Side-chain changes in an antibody Fv directed at a DUF4286 family protein

A tryptophan stood out among the charged residues of a largely helical site on the target, a DUF4286 family protein from Alphaproteobacteria. An antibody Fv designed against this site was altered one residue at a time, and each variant was compared with the parent sequence, meaning the best design up to that point. All structures and effects on binding came from computed models of the interface, and none was measured.

Target sequence: MKYARVINIELKSSQDLEIFYKKWEKWLPENMPKAVSRTLVRTSPNSTLMMAVYESEEIAESAREVVQKFFDLASEHMHDVVELHGEVMLD

Starting design: VH: QVQLVQSGAEVKKPGSSVKVSCKASGGTFEDYAINWVRQAPGQGLEWMGGIRVLRGTTNYAQKFQGRVTITADKSTSTAYMELSSLRSEDTAVYYCARGEEEDLFYPRGLAVWGQGTTVTVSS VL: QSVLTQPPSASGTPGQRVTISCSGSSSDMDDLDLNWYQQLPGTAPKLLIYDDNKRPSGVPDRFSGSKSGTSASLAISGLQSEDEADYYCAAFDFFTEISVFGGGIKLTVL

The two are predicted to dock like this:
Amino acid sequence: MKYARVINIELKSSQDLEIFYKKWEKWLPENMPKAVSRTLVRTSPNSTLMMAVYESEEIAESAREVVQKFFDLASEHMHDVVELHGEVMLD
Amino acid sequence: QVQLVQSGAEVKKPGSSVKVSCKASGGTFEDYAINWVRQAPGQGLEWMGGIRVLRGTTNYAQKFQGRVTITADKSTSTAYMELSSLRSEDTAVYYCARGEEEDLFYPRGLAVWGQGTTVTVSS
Amino acid sequence: QSVLTQPPSASGTPGQRVTISCSGSSSDMDDLDLNWYQQLPGTAPKLLIYDDNKRPSGVPDRFSGSKSGTSASLAISGLQSEDEADYYCAAFDFFTEISVFGGGIKLTVL
Repeated sequence: MKYARVINIELKSSQDLEIFYKKWEKWLPENMPKAVSRTLVRTSPNSTLMMAVYESEEIAESAREVVQKFFDLASEHMHDVVELHGEVMLD
Repeated sequence: QVQLVQSGAEVKKPGSSVKVSCKASGGTFEDYAINWVRQAPGQGLEWMGGIRVLRGTTNYAQKFQGRVTITADKSTSTAYMELSSLRSEDTAVYYCARGEEEDLFYPRGLAVWGQGTTVTVSS
Repeated sequence: QSVLTQPPSASGTPGQRVTISCSGSSSDMDDLDLNWYQQLPGTAPKLLIYDDNKRPSGVPDRFSGSKSGTSASLAISGLQSEDEADYYCAAFDFFTEISVFGGGIKLTVL
């Protein structure tokens, strides 16, 4: 069953969002497991929504651990994080 | 037009400190990441450190850790580099630099350079 | 901290293509943005290449950059006498925000 992770991220400022994005762009190809789809949306000057669909819950869990390592590295830019996850019901 | 204008040449004795200024004009200084690079006579370029002005976040090359302090004054749009415990091998031209307008606070390269400040350390 | 190594000198003749190299010490190169600078005598450095292979506005397309493995290269095609200068590679790490310059290479145009 395909499994999704949805992460809302509040950055400290629009400048912090730009820095966060550049760091993520460098991190992603070398570190993240393969996703069926992955989207990063700017929802406000200081906010993003990161959405990823994986082939299984097991892969999604391994992705969570790698994303947390990235958040630790980029934490100076971040204000708050809210994560949701679940099975994909329609795609 | 953005410019970086540095303070004038200095002659210093070993064991003293030097503080070089870098005044920015144009743009919004708070958005800048100012970097410091030096060049001893006949030698190559050497990155010393940098500051992201927004919150004063600094990073230093390991070689200079403990001797260099980089600061910024938002009210005067001026960055400073202070090097302490000077030795004769610190004789160099000291440059400040920043990225292009698109990369002010996460520079992909140093496109805008100050004119350089010659510091001579002699006994 | 990363070390970038460049040969001390290179030469070429007008119209020739020359390639200037820069080597890193290990996997650090994979995570780094590589930049290239030209420095004429008595002047501040000029940015030629950033983000491995991109040119700033005003830099001729006869300058090109590439990065592969632990190595980076600057190619200069159609070599001109005014290309005689010192050339530096530099690396920037977005995560640590540390930069380092290579030792520089003196290019002579014969």

Residues were numbered sequentially along each chain. The first trial changed light glutamate 97 to aspartate in CDR-L3, where the glutamate formed a salt bridge with target Lys23 and lay near target Glu76. Predicted binding was reduced. The variant could not be placed reliably on the target, although a shorter side chain might have reached the lysine less easily.

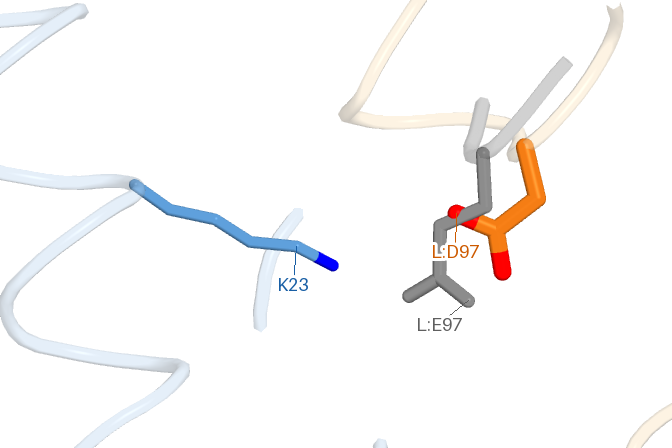
Light glutamate 97 to aspartate beside target Lys23, with the old side chain in gray, the new one in orange and the target in blue. Throughout, dashed lines are the polar contacts of just the one model drawn; the text goes by what most predictions agree on, which may be fewer bonds.

In CDR-H2, heavy arginine 55 to leucine replaced a residue that paired with target Asp16 while sitting near the like charge of target Lys12. The change was predicted to impair binding. No dependable pose emerged, but the salt bridge was probably worth more than any relief from repulsion.

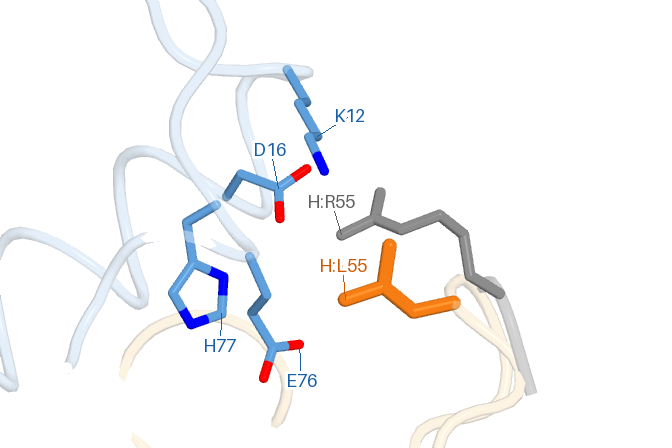
Heavy arginine 55 to leucine, overlaid on the parent pose with target Lys12, Asp16, Glu76 and His77.

Heavy aspartate 31 to asparagine neutralized a CDR-H1 residue that only grazed target Gln15. This variant was expected to be a weaker binder. Its placement was uncertain, and so marginal a contact did not explain the loss.

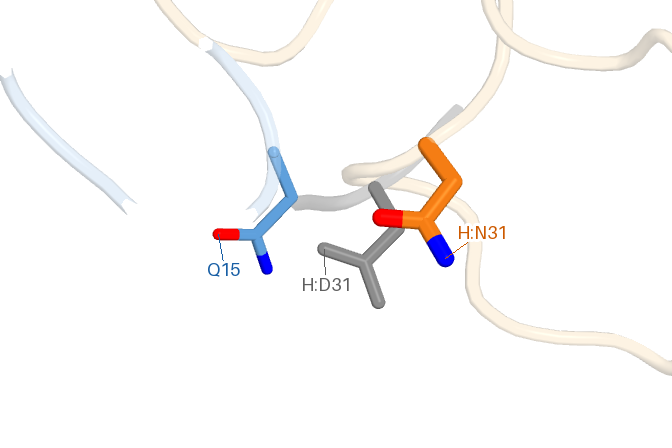
Heavy aspartate 31 to asparagine beside target Gln15.

The next trial changed heavy arginine 52 to phenylalanine. This CDR-H2 arginine rested against target Ile19 and formed a salt bridge with target Glu76. Predicted binding was weaker, and the complex was poorly defined. An aromatic ring could plausibly cover the isoleucine, but it offered no charge to pair with the glutamate.

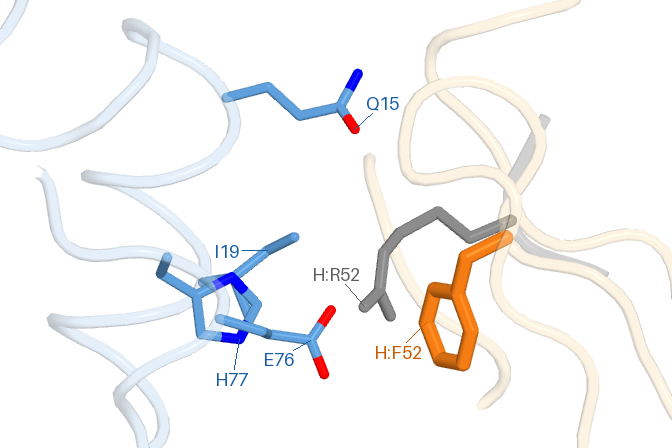
Heavy arginine 52 to phenylalanine, overlaid on the parent pose with target Gln15, Ile19, Glu76 and His77.

Light phenylalanine 94 to isoleucine altered a CDR-L3 residue lying against target Lys22 and Lys26. The change was predicted to be advantageous and entered the parent sequence. Isoleucine kept those contacts and added target Lys23. Nearby, light Asp30 gained a backbone hydrogen bond with target Lys26, while light Phe95 lost touch with target Phe70. The smaller, branched side chain may have fitted better among the hydrocarbon stems of the lysines.

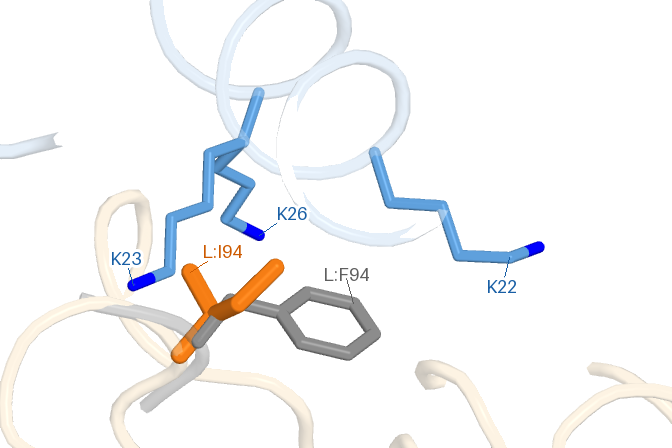
Light phenylalanine 94 to isoleucine with target Lys22, Lys23 and Lys26.

Heavy aspartate 31 to tyrosine placed a large ring where the aspartate had brushed target Gln15. This was predicted to be severely damaging, and no convincing pose was obtained. Since asparagine had also fared poorly, the negative charge may have mattered in a way the direct contacts did not reveal.

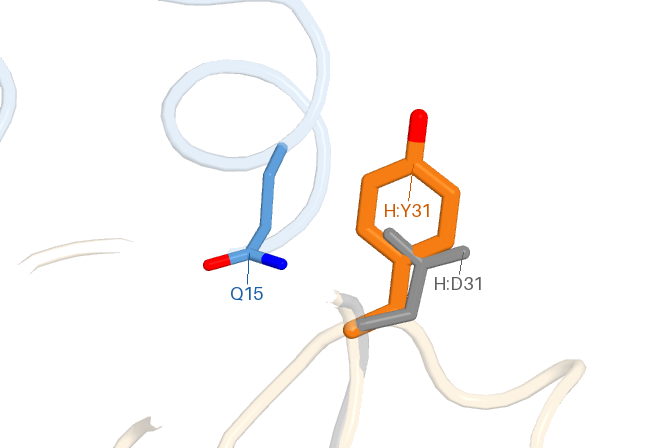
Heavy aspartate 31 to tyrosine, overlaid on the parent pose with target Gln15.

In CDR-L1, light aspartate 30 to glycine changed a residue that made a backbone hydrogen bond with target Lys26 and lay near target Glu30. Predicted binding was essentially unchanged, and the parent sequence was kept. Glycine only skimmed the lysine, so reduced repulsion may have offset the lost bond.

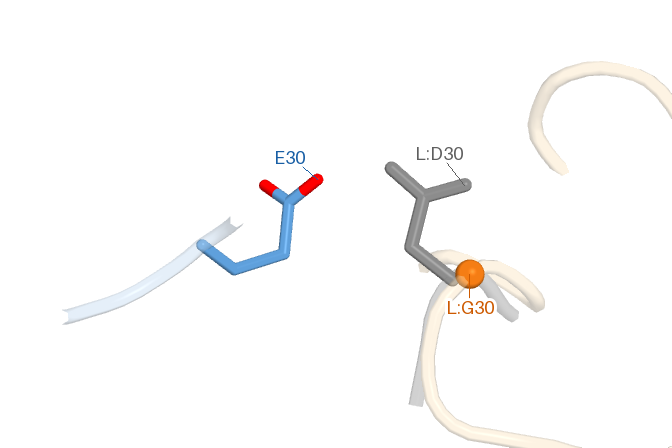
Light aspartate 30 to glycine beside target Glu30.

Light glutamate 97 to lysine reversed a charge in CDR-L3. In the current parent sequence, the glutamate remained near target Glu76 but no longer showed its salt bridge. Predicted binding was much weaker. The variant had no reliable pose, but repulsion from target Lys23 may have outweighed any attraction to target Glu76.

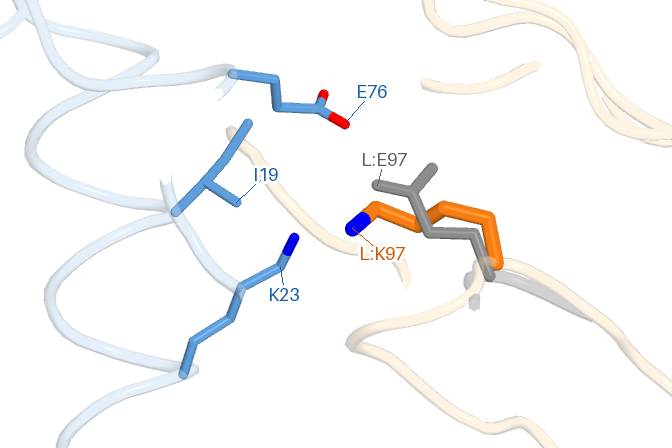
Light glutamate 97 to lysine, overlaid on the parent pose with target Ile19, Lys23 and Glu76.

Light glutamate 97 to aspartate was then repeated in the presence of light Ile94, shortening the acid near target Glu76. Here it was predicted to be tolerated, with no clear gain, and was not retained. Aspartate made no persistent target contact, and heavy Arg52 lost its salt bridge with target Glu76. Length probably mattered less than in the first trial because this parent had no bridge to target Lys23 to lose.

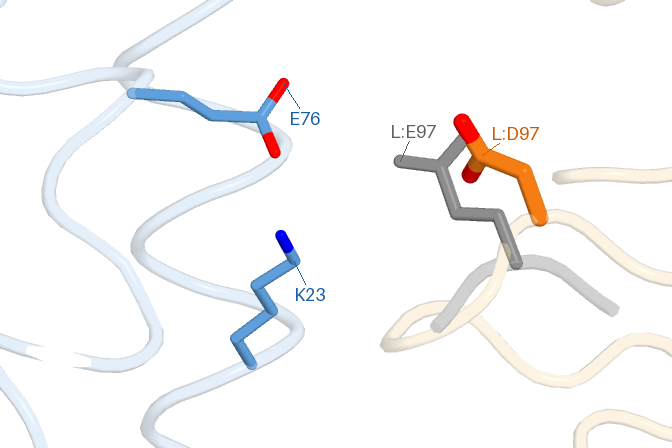
Light glutamate 97 to aspartate with target Lys23 and Glu76.

Light aspartate 31 to arginine reversed a CDR-L1 charge that lay close to target Glu30. Predicted binding was improved, and the variant became the parent sequence. Arginine made only glancing contact with target Lys26, and light Asp30 lost its backbone hydrogen bond with that lysine. As no new salt bridge appeared, the benefit probably came from replacing a repulsive charge with a complementary one.

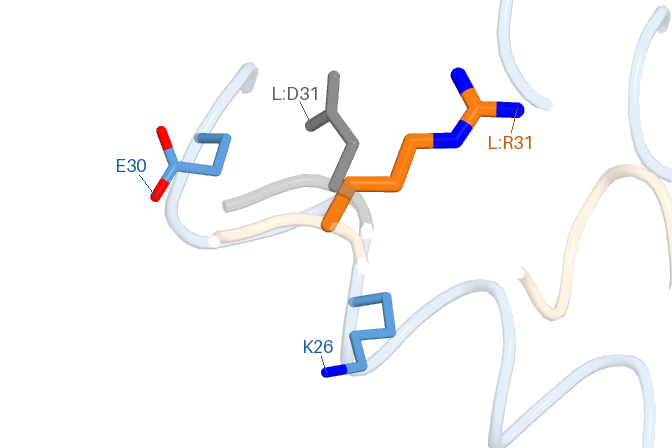
Light aspartate 31 to arginine with target Lys26 and Glu30.

In CDR-H3, heavy phenylalanine 105 to tyrosine added a hydroxyl to a ring nestled against target Gln15, Glu18 and Ile19. The change was predicted to be neutral and was not carried forward. Tyrosine kept only the isoleucine contact, suggesting that this hydrophobic contact was the ring's main contribution.

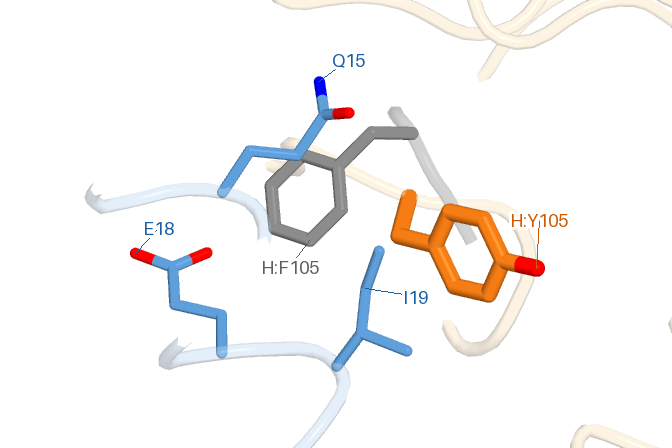
Heavy phenylalanine 105 to tyrosine with target Gln15, Glu18 and Ile19.

Heavy leucine 54 to histidine altered a CDR-H2 residue that leaned on target Gln15. The variant was expected to bind more weakly. Histidine still met the glutamine, but light Phe95 lost contact with target Lys26. The flat, polar ring may have fitted less well and shifted the Fv.

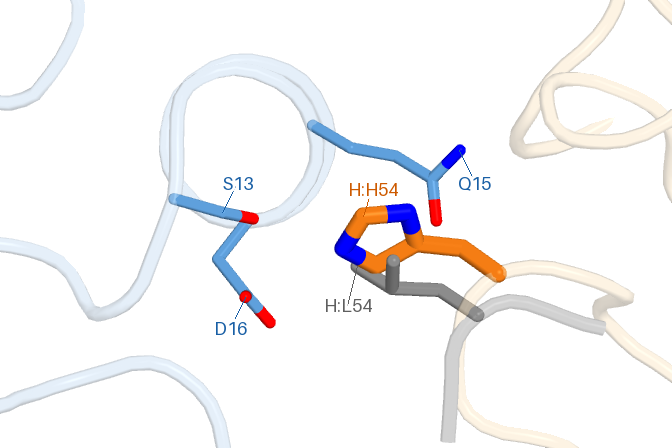
Heavy leucine 54 to histidine with target Ser13, Gln15 and Asp16.

Light phenylalanine 95 to leucine replaced a CDR-L3 ring that now lay against target Lys23 and Lys26. Predicted binding stayed about the same, and phenylalanine was retained. Leucine held those contacts and reached target Leu73, while target Glu76 gained a salt bridge with heavy Arg55 and both packing and a hydrogen bond with heavy Thr57. An aromatic ring thus seemed dispensable, although the added contacts brought no net advantage.

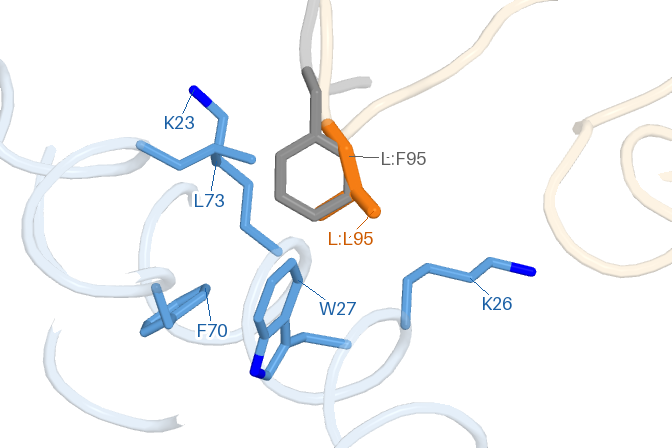
Light phenylalanine 95 to leucine with target Lys23, Lys26, Trp27, Phe70 and Leu73.

Light phenylalanine 95 to glutamate put an acid where the ring had met the same target lysines. It was predicted to impair binding severely, and the complex could not be modelled with confidence. Despite the nearby positive charges, this position also faced target Trp27, Phe70 and Leu73, where burying a carboxylate would probably be costly.

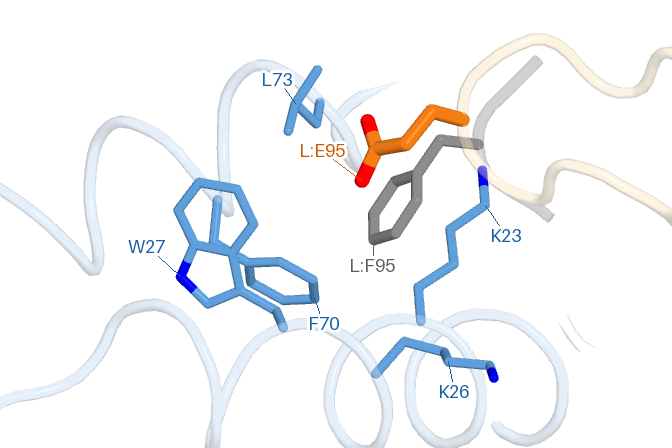
Light phenylalanine 95 to glutamate, overlaid on the parent pose with target Lys23, Lys26, Trp27, Phe70 and Leu73.

Heavy proline 107 to glycine changed a CDR-H3 residue with no lasting target contact. Predicted binding was stronger, and the change was kept. Glycine did not engage the target either, but target Gln15 gained a backbone hydrogen bond with heavy Glu30 and contact with heavy Leu104, and heavy Arg55 paired with target Glu76. Heavy Phe105 left target Glu18, and light Glu97 was no longer close to target Glu76. Removing the backbone constraint of proline probably let the loop and its neighbors settle differently.

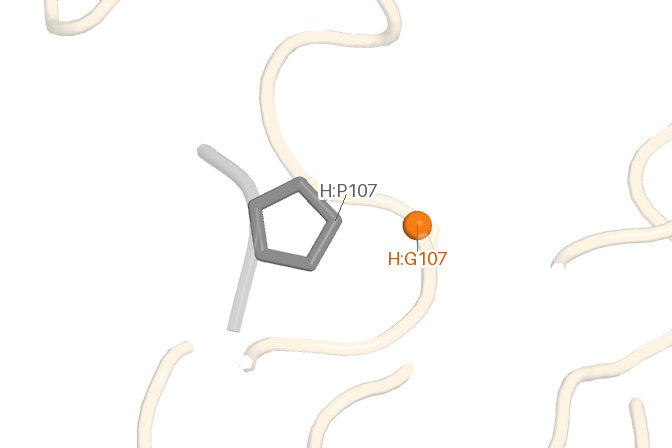
Heavy proline 107 to glycine, with the earlier binder overlaid on the new pose.

The best design combined light phenylalanine 94 to isoleucine, light aspartate 31 to arginine and heavy proline 107 to glycine. It was expected to be a far stronger binder than the starting design, although its interface was modelled with only moderate confidence.

Final design: VH: QVQLVQSGAEVKKPGSSVKVSCKASGGTFEDYAINWVRQAPGQGLEWMGGIRVLRGTTNYAQKFQGRVTITADKSTSTAYMELSSLRSEDTAVYYCARGEEEDLFYGRGLAVWGQGTTVTVSS VL: QSVLTQPPSASGTPGQRVTISCSGSSSDMDRLDLNWYQQLPGTAPKLLIYDDNKRPSGVPDRFSGSKSGTSASLAISGLQSEDEADYYCAAFDIFTEISVFGGGIKLTVL

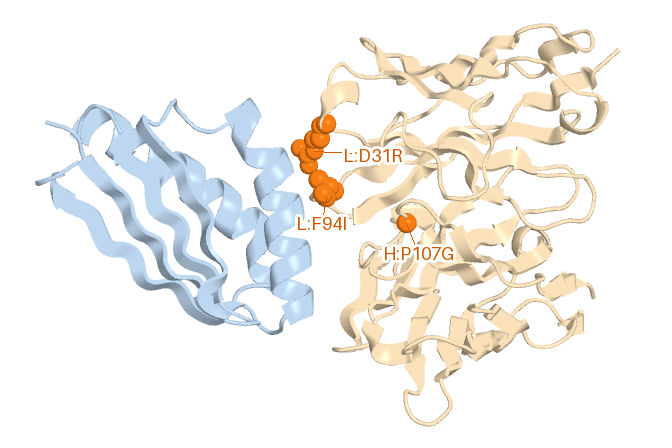
The final complex, with the target in pale blue, the binder in pale orange and the changed side chains as orange spheres.

Overall, the predictions favored a hydrophobic center bordered by complementary charges. Light position 94 preferred isoleucine to phenylalanine against target Lys22, Lys23 and Lys26, while light position 95 accepted phenylalanine or leucine facing the patch of target Trp27, Phe70 and Leu73. On the heavy chain, either phenylalanine or tyrosine at position 105 covered target Ile19, leucine at 54 suited target Gln15, and glycine at 107 appeared to help indirectly.

Around this center, the models favored heavy Arg55 pairing with target Asp16 and Glu76, heavy Arg52 against target Ile19, an acid at light position 97 near target Lys23, and arginine at light position 31 near target Glu30. The changes they argued against were an acid at light position 95, a positive charge at light position 97, histidine at heavy position 54, hydrophobic replacement of either CDR-H2 arginine, and loss of heavy Asp31, however peripheral it looked.